# Mutations at the Interface Between a Nanobody and a SocA Family Protein

## The two chains and the site

Target, a SocA family protein from Weeksellaceae (possibly one domain of it): MTKQEQIDKLGNTIIYLADRMENLSKTKLLKLIYLLDEYAVKKFGIPFFGFNYEVWRLGPVCQEVFAELNAEEEELTFLDRFITLDRQDNTTYIKSKGEFNDDEFSTNDLKLLEEVTASFKNATANQLIDITHQKGSLWYNVALKNDLLEPFDKKFKNTSNHEIQFEELIKQDQVKANLYHDYKEFTTFTKAF

Starting binder, a nanobody of 121 residues: QVQLVETGGGLVQPGGSLRLSCAASGFNFIISNMGWARQVPGKGLEWVSYIEPIGLAYYQDSVKGRFTISRDNAKSTVYLQMNSLKPEDTAVYYCATTRSYTWDLGDFSSWGQGTQVTVSS

Predicted structure:
């Protein structure tokens, strides 16, 4: 998947979610993006977007998407043609700018997007953070291994450079492990994130 | 305050079908992992099936292809469709919930009262 195809998939995913979820917050969106990738690897052995995620206090985060959504005064860059930001008091909400286009979505992608949307339509950002923090999750295991649980709990740290490794979800499933390995070899030459 | 109430058990002939239901209340169902375990006479408690919030399902090898777990988040209900039942499926079936990725029986935090399934000619 090229960088432009990856951006188009992300932008249209956000349109889909924003049109079907009331009050889609920036934090809720960031967790849904991660969960789409995690669930795609678990279910199919191939990620939904294929982003890299760092272990942060409030769950896994793709830094590039976070930076885009947190630009202070500047208009959006790579997401500008898909969404706008609606800043309210303490929360930033995501609004769609157009209609969902499925050109970059497989049949499996559309089914997963529908399932995630239905399951988490009314979930809060904190509830999604709790899912990512479950004992034994990828986030939890990386945070435990790197002594991040206490600093995060006491709020001495909010971020880290430690990354999620999705192959840990599927290493016991040889078919999915091979699919994920082939995906990663292919994407070494094609994507920018 | 967590409540899990199983229904749908009964007596059935080998090869028959049953559908178990588990009505849940008192906790955040939509983010919870849900499962079924069974107490087989003369054996210990064993897990049967497990389902994540988005519907991703897992099965013990002995029931794969015969049992289907599902959930209805709007109704806070989990189902176990049991087809091609065998005498060795005779057990008390329990609904359970956990907030852990690990699927060991010790990781389930709350359990229902159970429903009896008997497979006999």

Residues are numbered sequentially along each chain as shown, not by an antibody scheme. Everything reported here, structures and outcomes alike, is a structure model's expectation rather than a measurement, and real binding may differ.

The site on the target is mostly helical. One helix offers E38, Y39, K42 and K43, a mix of charge and aromatic surface. A second contributes V116 and F120, which are apolar. Beyond them lie A123, Q127, D130 and I131, then a loop containing K135, G136 and S137, with L169 nearby.

The nanobody meets this surface with all three CDRs. In CDR1, I30 touches the target's A123, and I31 touches Q127 and I131. In CDR2, E52 forms a salt bridge with K42, P53 rests on F120, I54 sits among Y39, V116 and F120, and L56 lies along K42 and K43. In CDR3, R99 forms a salt bridge with D130, while Y101 pairs backbone to backbone with K135 and contacts G136, S137 and L169.

Each mutant below is built on the best design so far, called the baseline, and is compared with it.

## The apolar contact of CDR2

The first mutant carries I54Y. In the baseline, the binder's I54 is an apolar side chain in contact with the target's Y39, V116 and F120. Binding to the target under I54Y is predicted to be impaired, and the baseline stays as it was. The model finds no reliable position for Y54. A likely reason is that tyrosine is bulkier than isoleucine and brings a polar hydroxyl to a largely apolar contact.

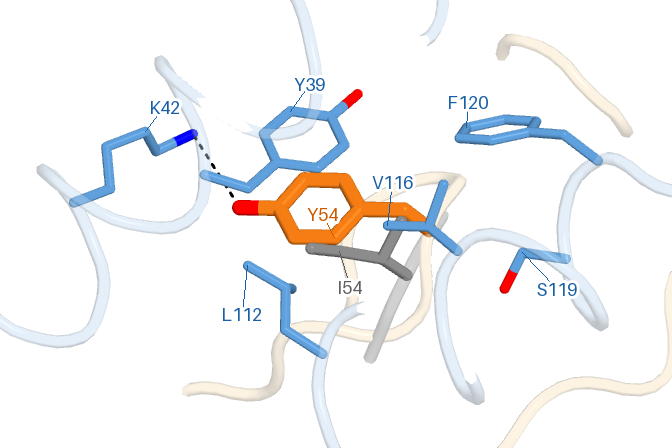
Close-up of I54Y, with the old side chain in gray, the new one in orange and the target's Y39, K42, L112, V116, S119 and F120 in blue. Throughout, dashed lines are the polar contacts of just the one model drawn; the text follows the consensus of the predictions, so the two can differ.

## CDR1 beside F120, A123 and Q127

The next mutant joins a CDR1 mutation to one in CDR3: I31L/R99K. The binder's I31 touches the target's Q127 and I131, and R99 holds its salt bridge with D130. I'd call I31L/R99K a clear winner for binding the target, as far as prediction goes, and it becomes the new baseline. L31 now reaches F120 and A123 as well as Q127, whereas K99 makes only slight contact with Q134 and K135. Elsewhere, Y101 gains contact with E38, and D107 forms a salt bridge with K135. The broader apolar contact of L31 may help, but the two mutations arrive together and neither can be credited alone.

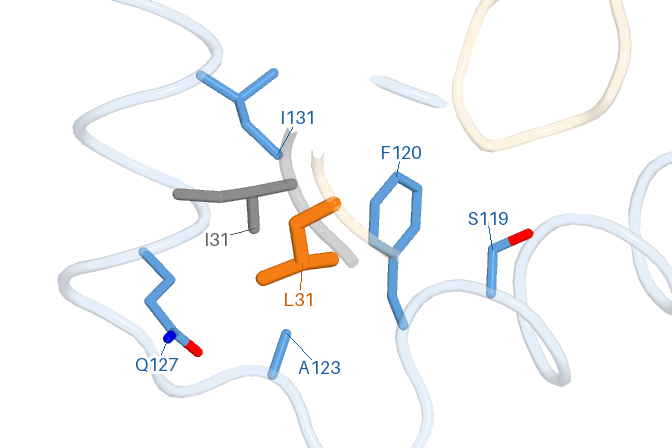
Close-up of I31L, showing the target's S119, F120, A123, Q127 and I131.

L31H returns to the same CDR1 position. The leucine it replaces lies against the target's F120, A123 and Q127. Put simply, L31H is predicted to make this binder stick to the target far less tightly, so the baseline is kept. H31 has no dependable placement in the model. Histidine is more polar than leucine, which probably suits the apolar part of this contact poorly.

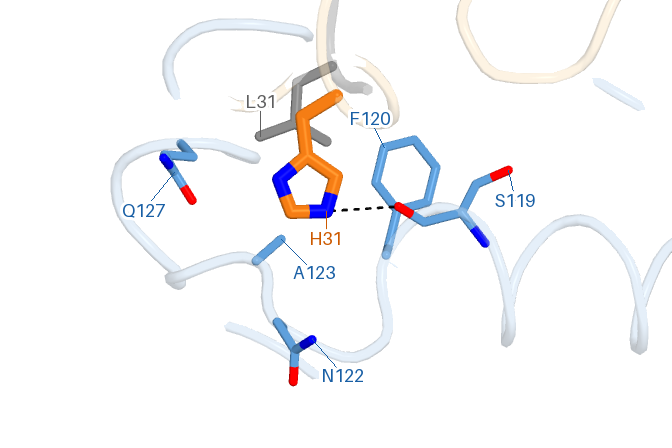
Close-up of L31H, showing the target's S119, F120, N122, A123 and Q127.

N33P/I54V pairs a CDR1 mutation with one in CDR2. The binder's N33 only grazes the target's Q134, while I54 still touches Y39, V116 and F120. All told, the N33P/I54V variant is predicted to bind the target much more weakly, and it is not carried forward. P33 keeps the same faint contact with Q134. V54 stays beside Y39 and F120 but exchanges V116 for E115. Valine is smaller than isoleucine and may fill the contact less well, though the proline could equally be responsible.

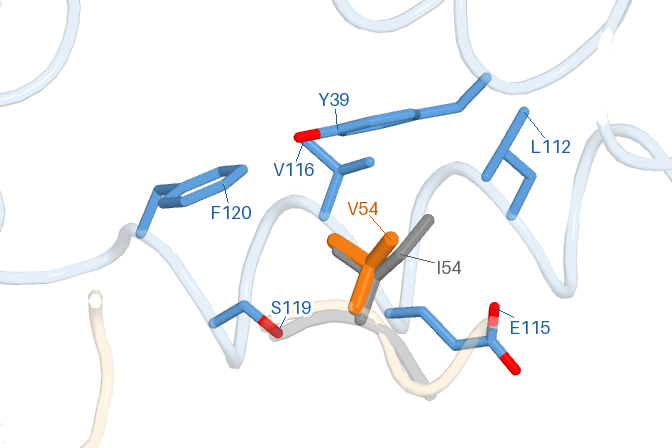
Close-up of I54V, showing the target's Y39, L112, E115, V116, S119 and F120.

In L31F, an aromatic ring replaces the leucine that contacts the target's F120, A123 and Q127. Predicted scoring of L31F against the target places it below the baseline, which remains in use. F31 keeps all three contacts and adds I131, so its own contacts don't account for the result. The losses are in CDR2: P53 gives up its backbone H-bond to S119 and its contact with F120, and I54 also leaves F120 while gaining E115. The larger ring may be displacing these neighbors.

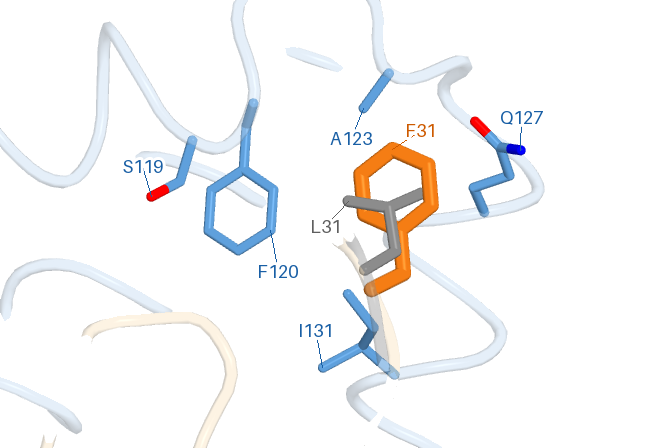
Close-up of L31F, showing the target's S119, F120, A123, Q127 and I131.

## P53 of CDR2 and the CDR3 strand at K135

P53E/Y101N changes CDR2 and CDR3 together. In the baseline, the binder's P53 makes a backbone H-bond to the target's S119 and rests on F120. Y101 H-bonds to E38 and K42, touches E38, G136, S137 and L169, and pairs through its backbone with K135. Benchmarked against the baseline, the P53E/Y101N variant ranks far lower for predicted binding, and it is dropped. Neither new residue is placed with confidence. A charged glutamate is a poor match for F120, which may contribute, but this mutant can't separate the two mutations.

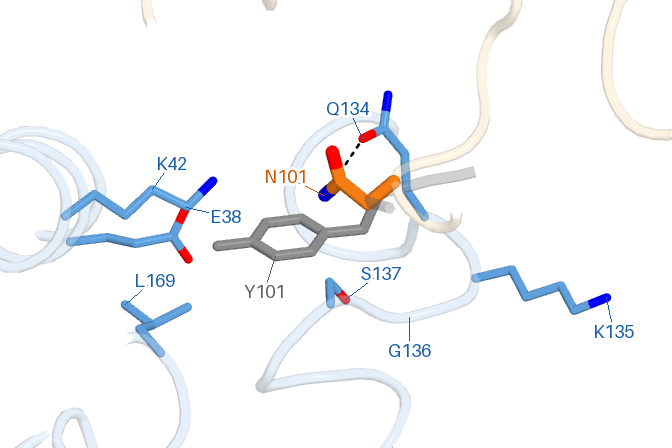
Close-up of Y101N, showing the target's E38, K42, Q134, K135, G136, S137 and L169.

Y101V/D107E stays within CDR3. Y101 has the contacts just described, and the binder's D107 forms a salt bridge with the target's K135. Binding to the target under Y101V/D107E is predicted to be roughly preserved, and the baseline stays in place. V101 loses the H-bonds to E38 and K42 but keeps the backbone pairing with K135, touching Q134 and G136. E107 keeps the salt bridge, as expected from its matching negative charge. The retained pairing and charge may be enough to offset what the tyrosine side chain gave.

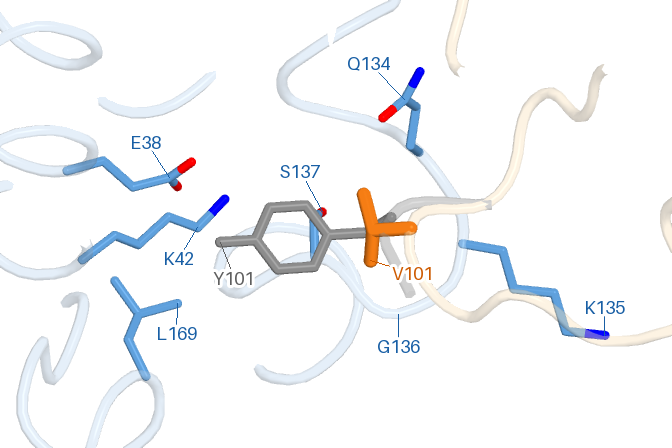
Close-up of Y101V, showing the target's E38, K42, Q134, K135, G136, S137 and L169.

P53Y changes the CDR2 proline alone. That proline supplies the backbone H-bond to the target's S119 and the contact with F120. I'd call P53Y a heavy loser for binding the target, on the model's prediction, and the baseline is unchanged. Y53 has no settled position, and neither of the proline's contacts is reliably kept. Tyrosine could in principle stack on an aromatic residue such as F120, so its much greater size is the likelier problem.

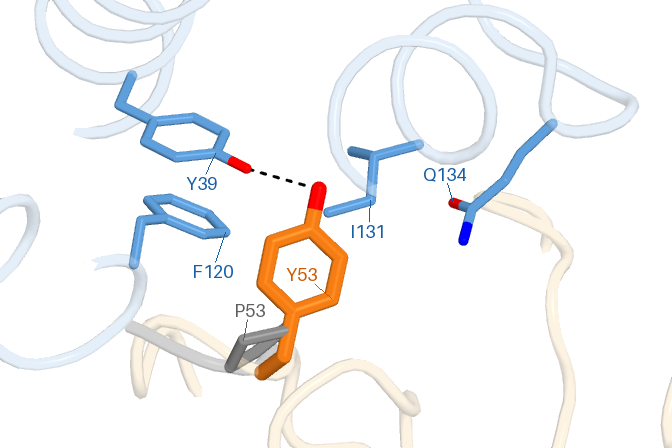
Close-up of P53Y, showing the target's Y39, F120, I131 and Q134.

E52D/K99L combines CDR2 with CDR3. The binder's E52 forms a salt bridge with the target's K42, and K99 lies only lightly against Q134 and K135. Put simply, E52D/K99L is predicted to make this binder stick to the target far less tightly, and it goes no further. Neither D52 nor L99 is confidently positioned. Aspartate keeps the negative charge but is shorter than glutamate, so it may not reach K42 as well. The share due to K99L is unknown.

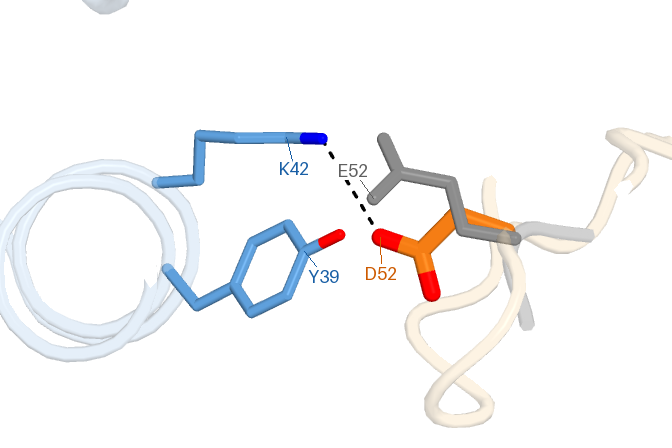
Close-up of E52D, showing the target's Y39 and K42.

S100I sits next to Y101 in CDR3. The side chain of the binder's S100 H-bonds to the backbone of the target's K135. All told, the S100I variant is predicted to bind the target about as well as before, and the baseline is retained. I100 gives up that H-bond and lies against K135 instead, while the salt bridge from D107 to K135 disappears. The new apolar contact may compensate for the lost polar ones.

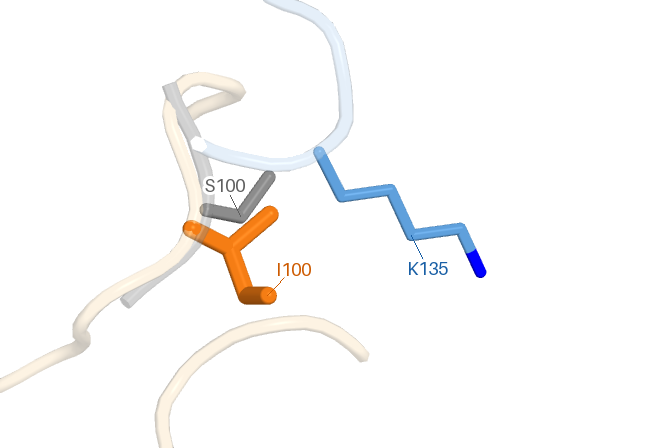
Close-up of S100I, showing the target's K135.

## I54 and its neighbors

N28R/I54F pairs the edge of CDR1 with the apolar residue of CDR2. The binder's N28 has a marginal contact with the target's Q127, and I54 touches Y39, V116 and F120. Predicted scoring of N28R/I54F against the target places it far below the baseline, which is kept. Neither R28 nor F54 finds a trustworthy position. Phenylalanine is apolar like isoleucine but bulkier, so size may matter here, though N28R could share the blame.

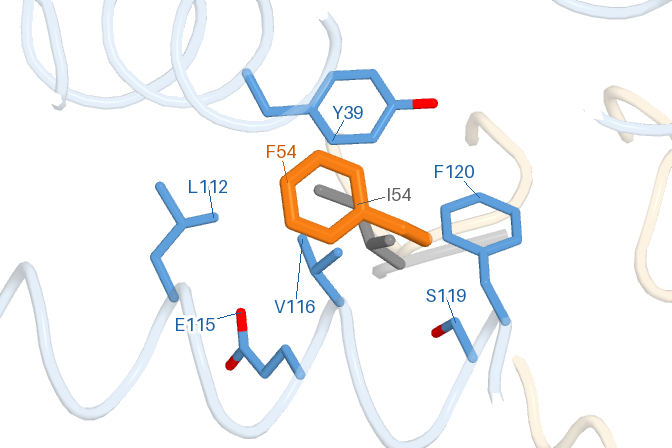
Close-up of I54F, showing the target's Y39, L112, E115, V116, S119 and F120.

E52Q/I54W alters two CDR2 residues at once: the one in a salt bridge with the target's K42, and the one touching Y39, V116 and F120. Benchmarked against the baseline, the E52Q/I54W variant ranks far lower for predicted binding and is set aside. The model is unsure where either new side chain goes. Glutamine has no charge and cannot form a salt bridge with K42, which is a probable cost. Tryptophan's bulk may add to it, and the two effects remain entangled.

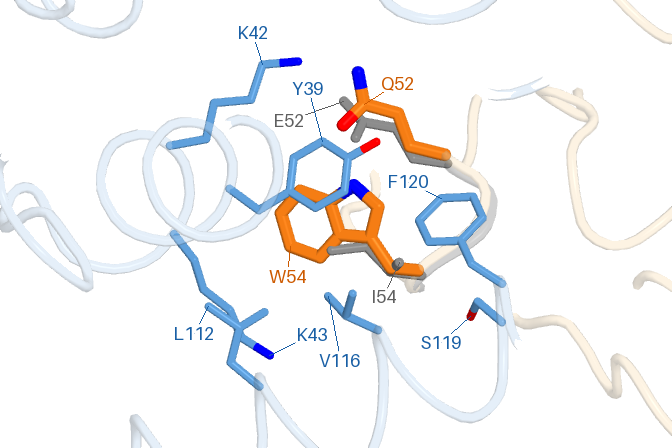
Close-up of I54W and E52Q, showing the target's Y39, K42, K43, L112, V116, S119 and F120.

## The margins of CDR1 and CDR3

I30P/S109D touches two peripheral positions. In the baseline, the binder's I30 is only loosely in contact with the target's S119, and S109 has no lasting contact with the target. Binding to the target under I30P/S109D is predicted to be improved, and this mutant becomes the new baseline. Neither P30 nor D109 holds a lasting contact, so the contacts don't explain the gain. Proline restricts the backbone and might steady CDR1, but that is conjecture, and the mutations are not separated.

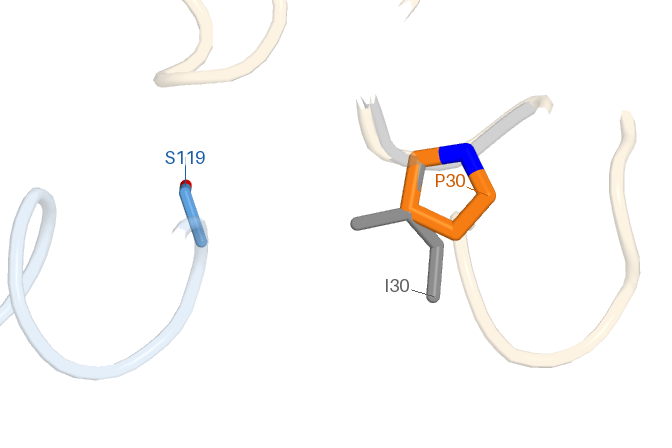
Close-up of I30P, showing the target's S119.

F108L is a CDR3 mutation at a residue with no lasting contact with the target. I'd call F108L a winner for binding the target, again by prediction only, and it is carried forward as the baseline. L108 doesn't settle against the target either. Any benefit is presumably indirect, and the contacts offer no explanation.

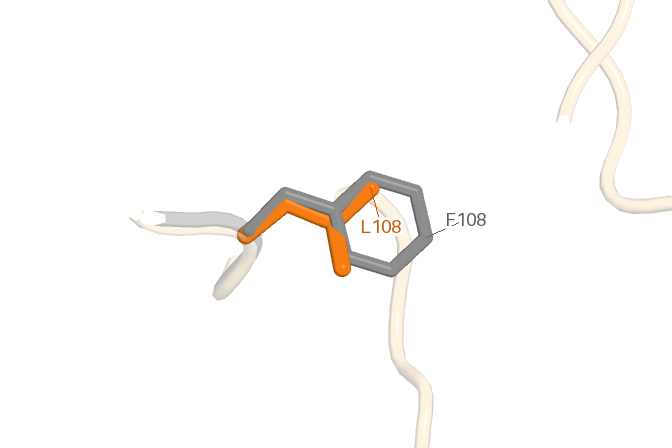
Close-up of F108L, where no target residue is close enough to be drawn.

## I54 with a side chain of equal size

I54L exchanges one apolar side chain for its isomer. The binder's I54 still lies among the target's Y39, V116 and F120. Put simply, I54L is predicted to make this binder stick to the target less tightly, and the baseline stands. L54 keeps those contacts and adds E115 and S119, yet P53 loses its backbone H-bond to S119. That loss may outweigh the extra contacts.

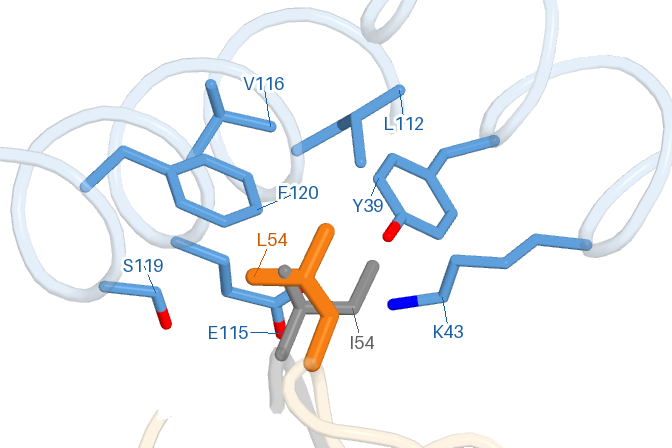
Close-up of I54L, showing the target's Y39, K43, L112, E115, V116, S119 and F120.

## The resulting design and what this target wants

The best design overall is the baseline that includes F108L. It differs from the start by I30P, I31L, R99K, F108L and S109D, and is predicted to bind far better.

Final binder: QVQLVETGGGLVQPGGSLRLSCAASGFNFPLSNMGWARQVPGKGLEWVSYIEPIGLAYYQDSVKGRFTISRDNAKSTVYLQMNSLKPEDTAVYYCATTKSYTWDLGDLDSWGQGTQVTVSS

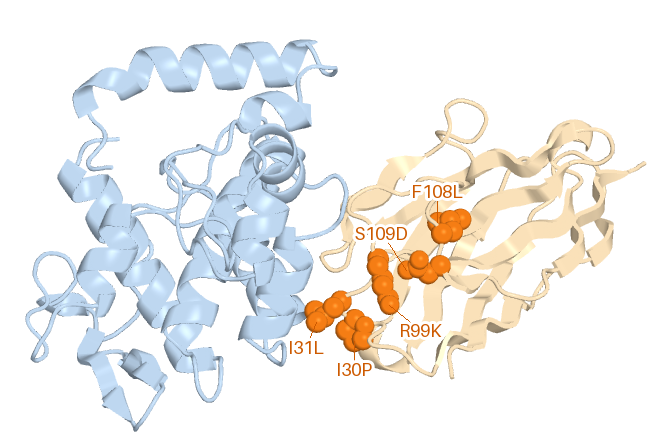
The whole final complex, with the target in pale blue, the binder in pale orange and the side chains that differ from the start as orange spheres.

The predictions favor a binder with a compact apolar core. At position 31, leucine is preferred: it meets F120, A123, Q127 and I131 of the target, while histidine and phenylalanine both fall behind. At position 54, isoleucine outranks every alternative tried. Tyrosine and leucine lose on their own, whereas valine, phenylalanine and tryptophan lose only in company with other mutations. Since leucine keeps the same contacts, apolarity alone is not enough.

P53 is best left alone. Tyrosine there is heavily penalized, and glutamate also fares badly, though alongside Y101N. The proline's backbone H-bond to S119 is also missing in L31F and I54L, two mutants predicted to be weaker.

Charge matters around the lysines. E52 pairs with K42, and both replacements coincide with large predicted losses, but each comes with a second mutation, so the case for glutamate is suggestive rather than proven. L56, beside K42 and K43, is untested.

CDR3 looks more tolerant. Y101 makes many contacts, yet valine with D107E holds level, perhaps because the backbone pairing with K135 survives. An acidic residue at 107 can bridge to K135, but S100I holds level without that bridge. Finally, positions 30, 108 and 109 show that predicted gains can come from residues with little or no contact with the target, for reasons the contacts don't reveal.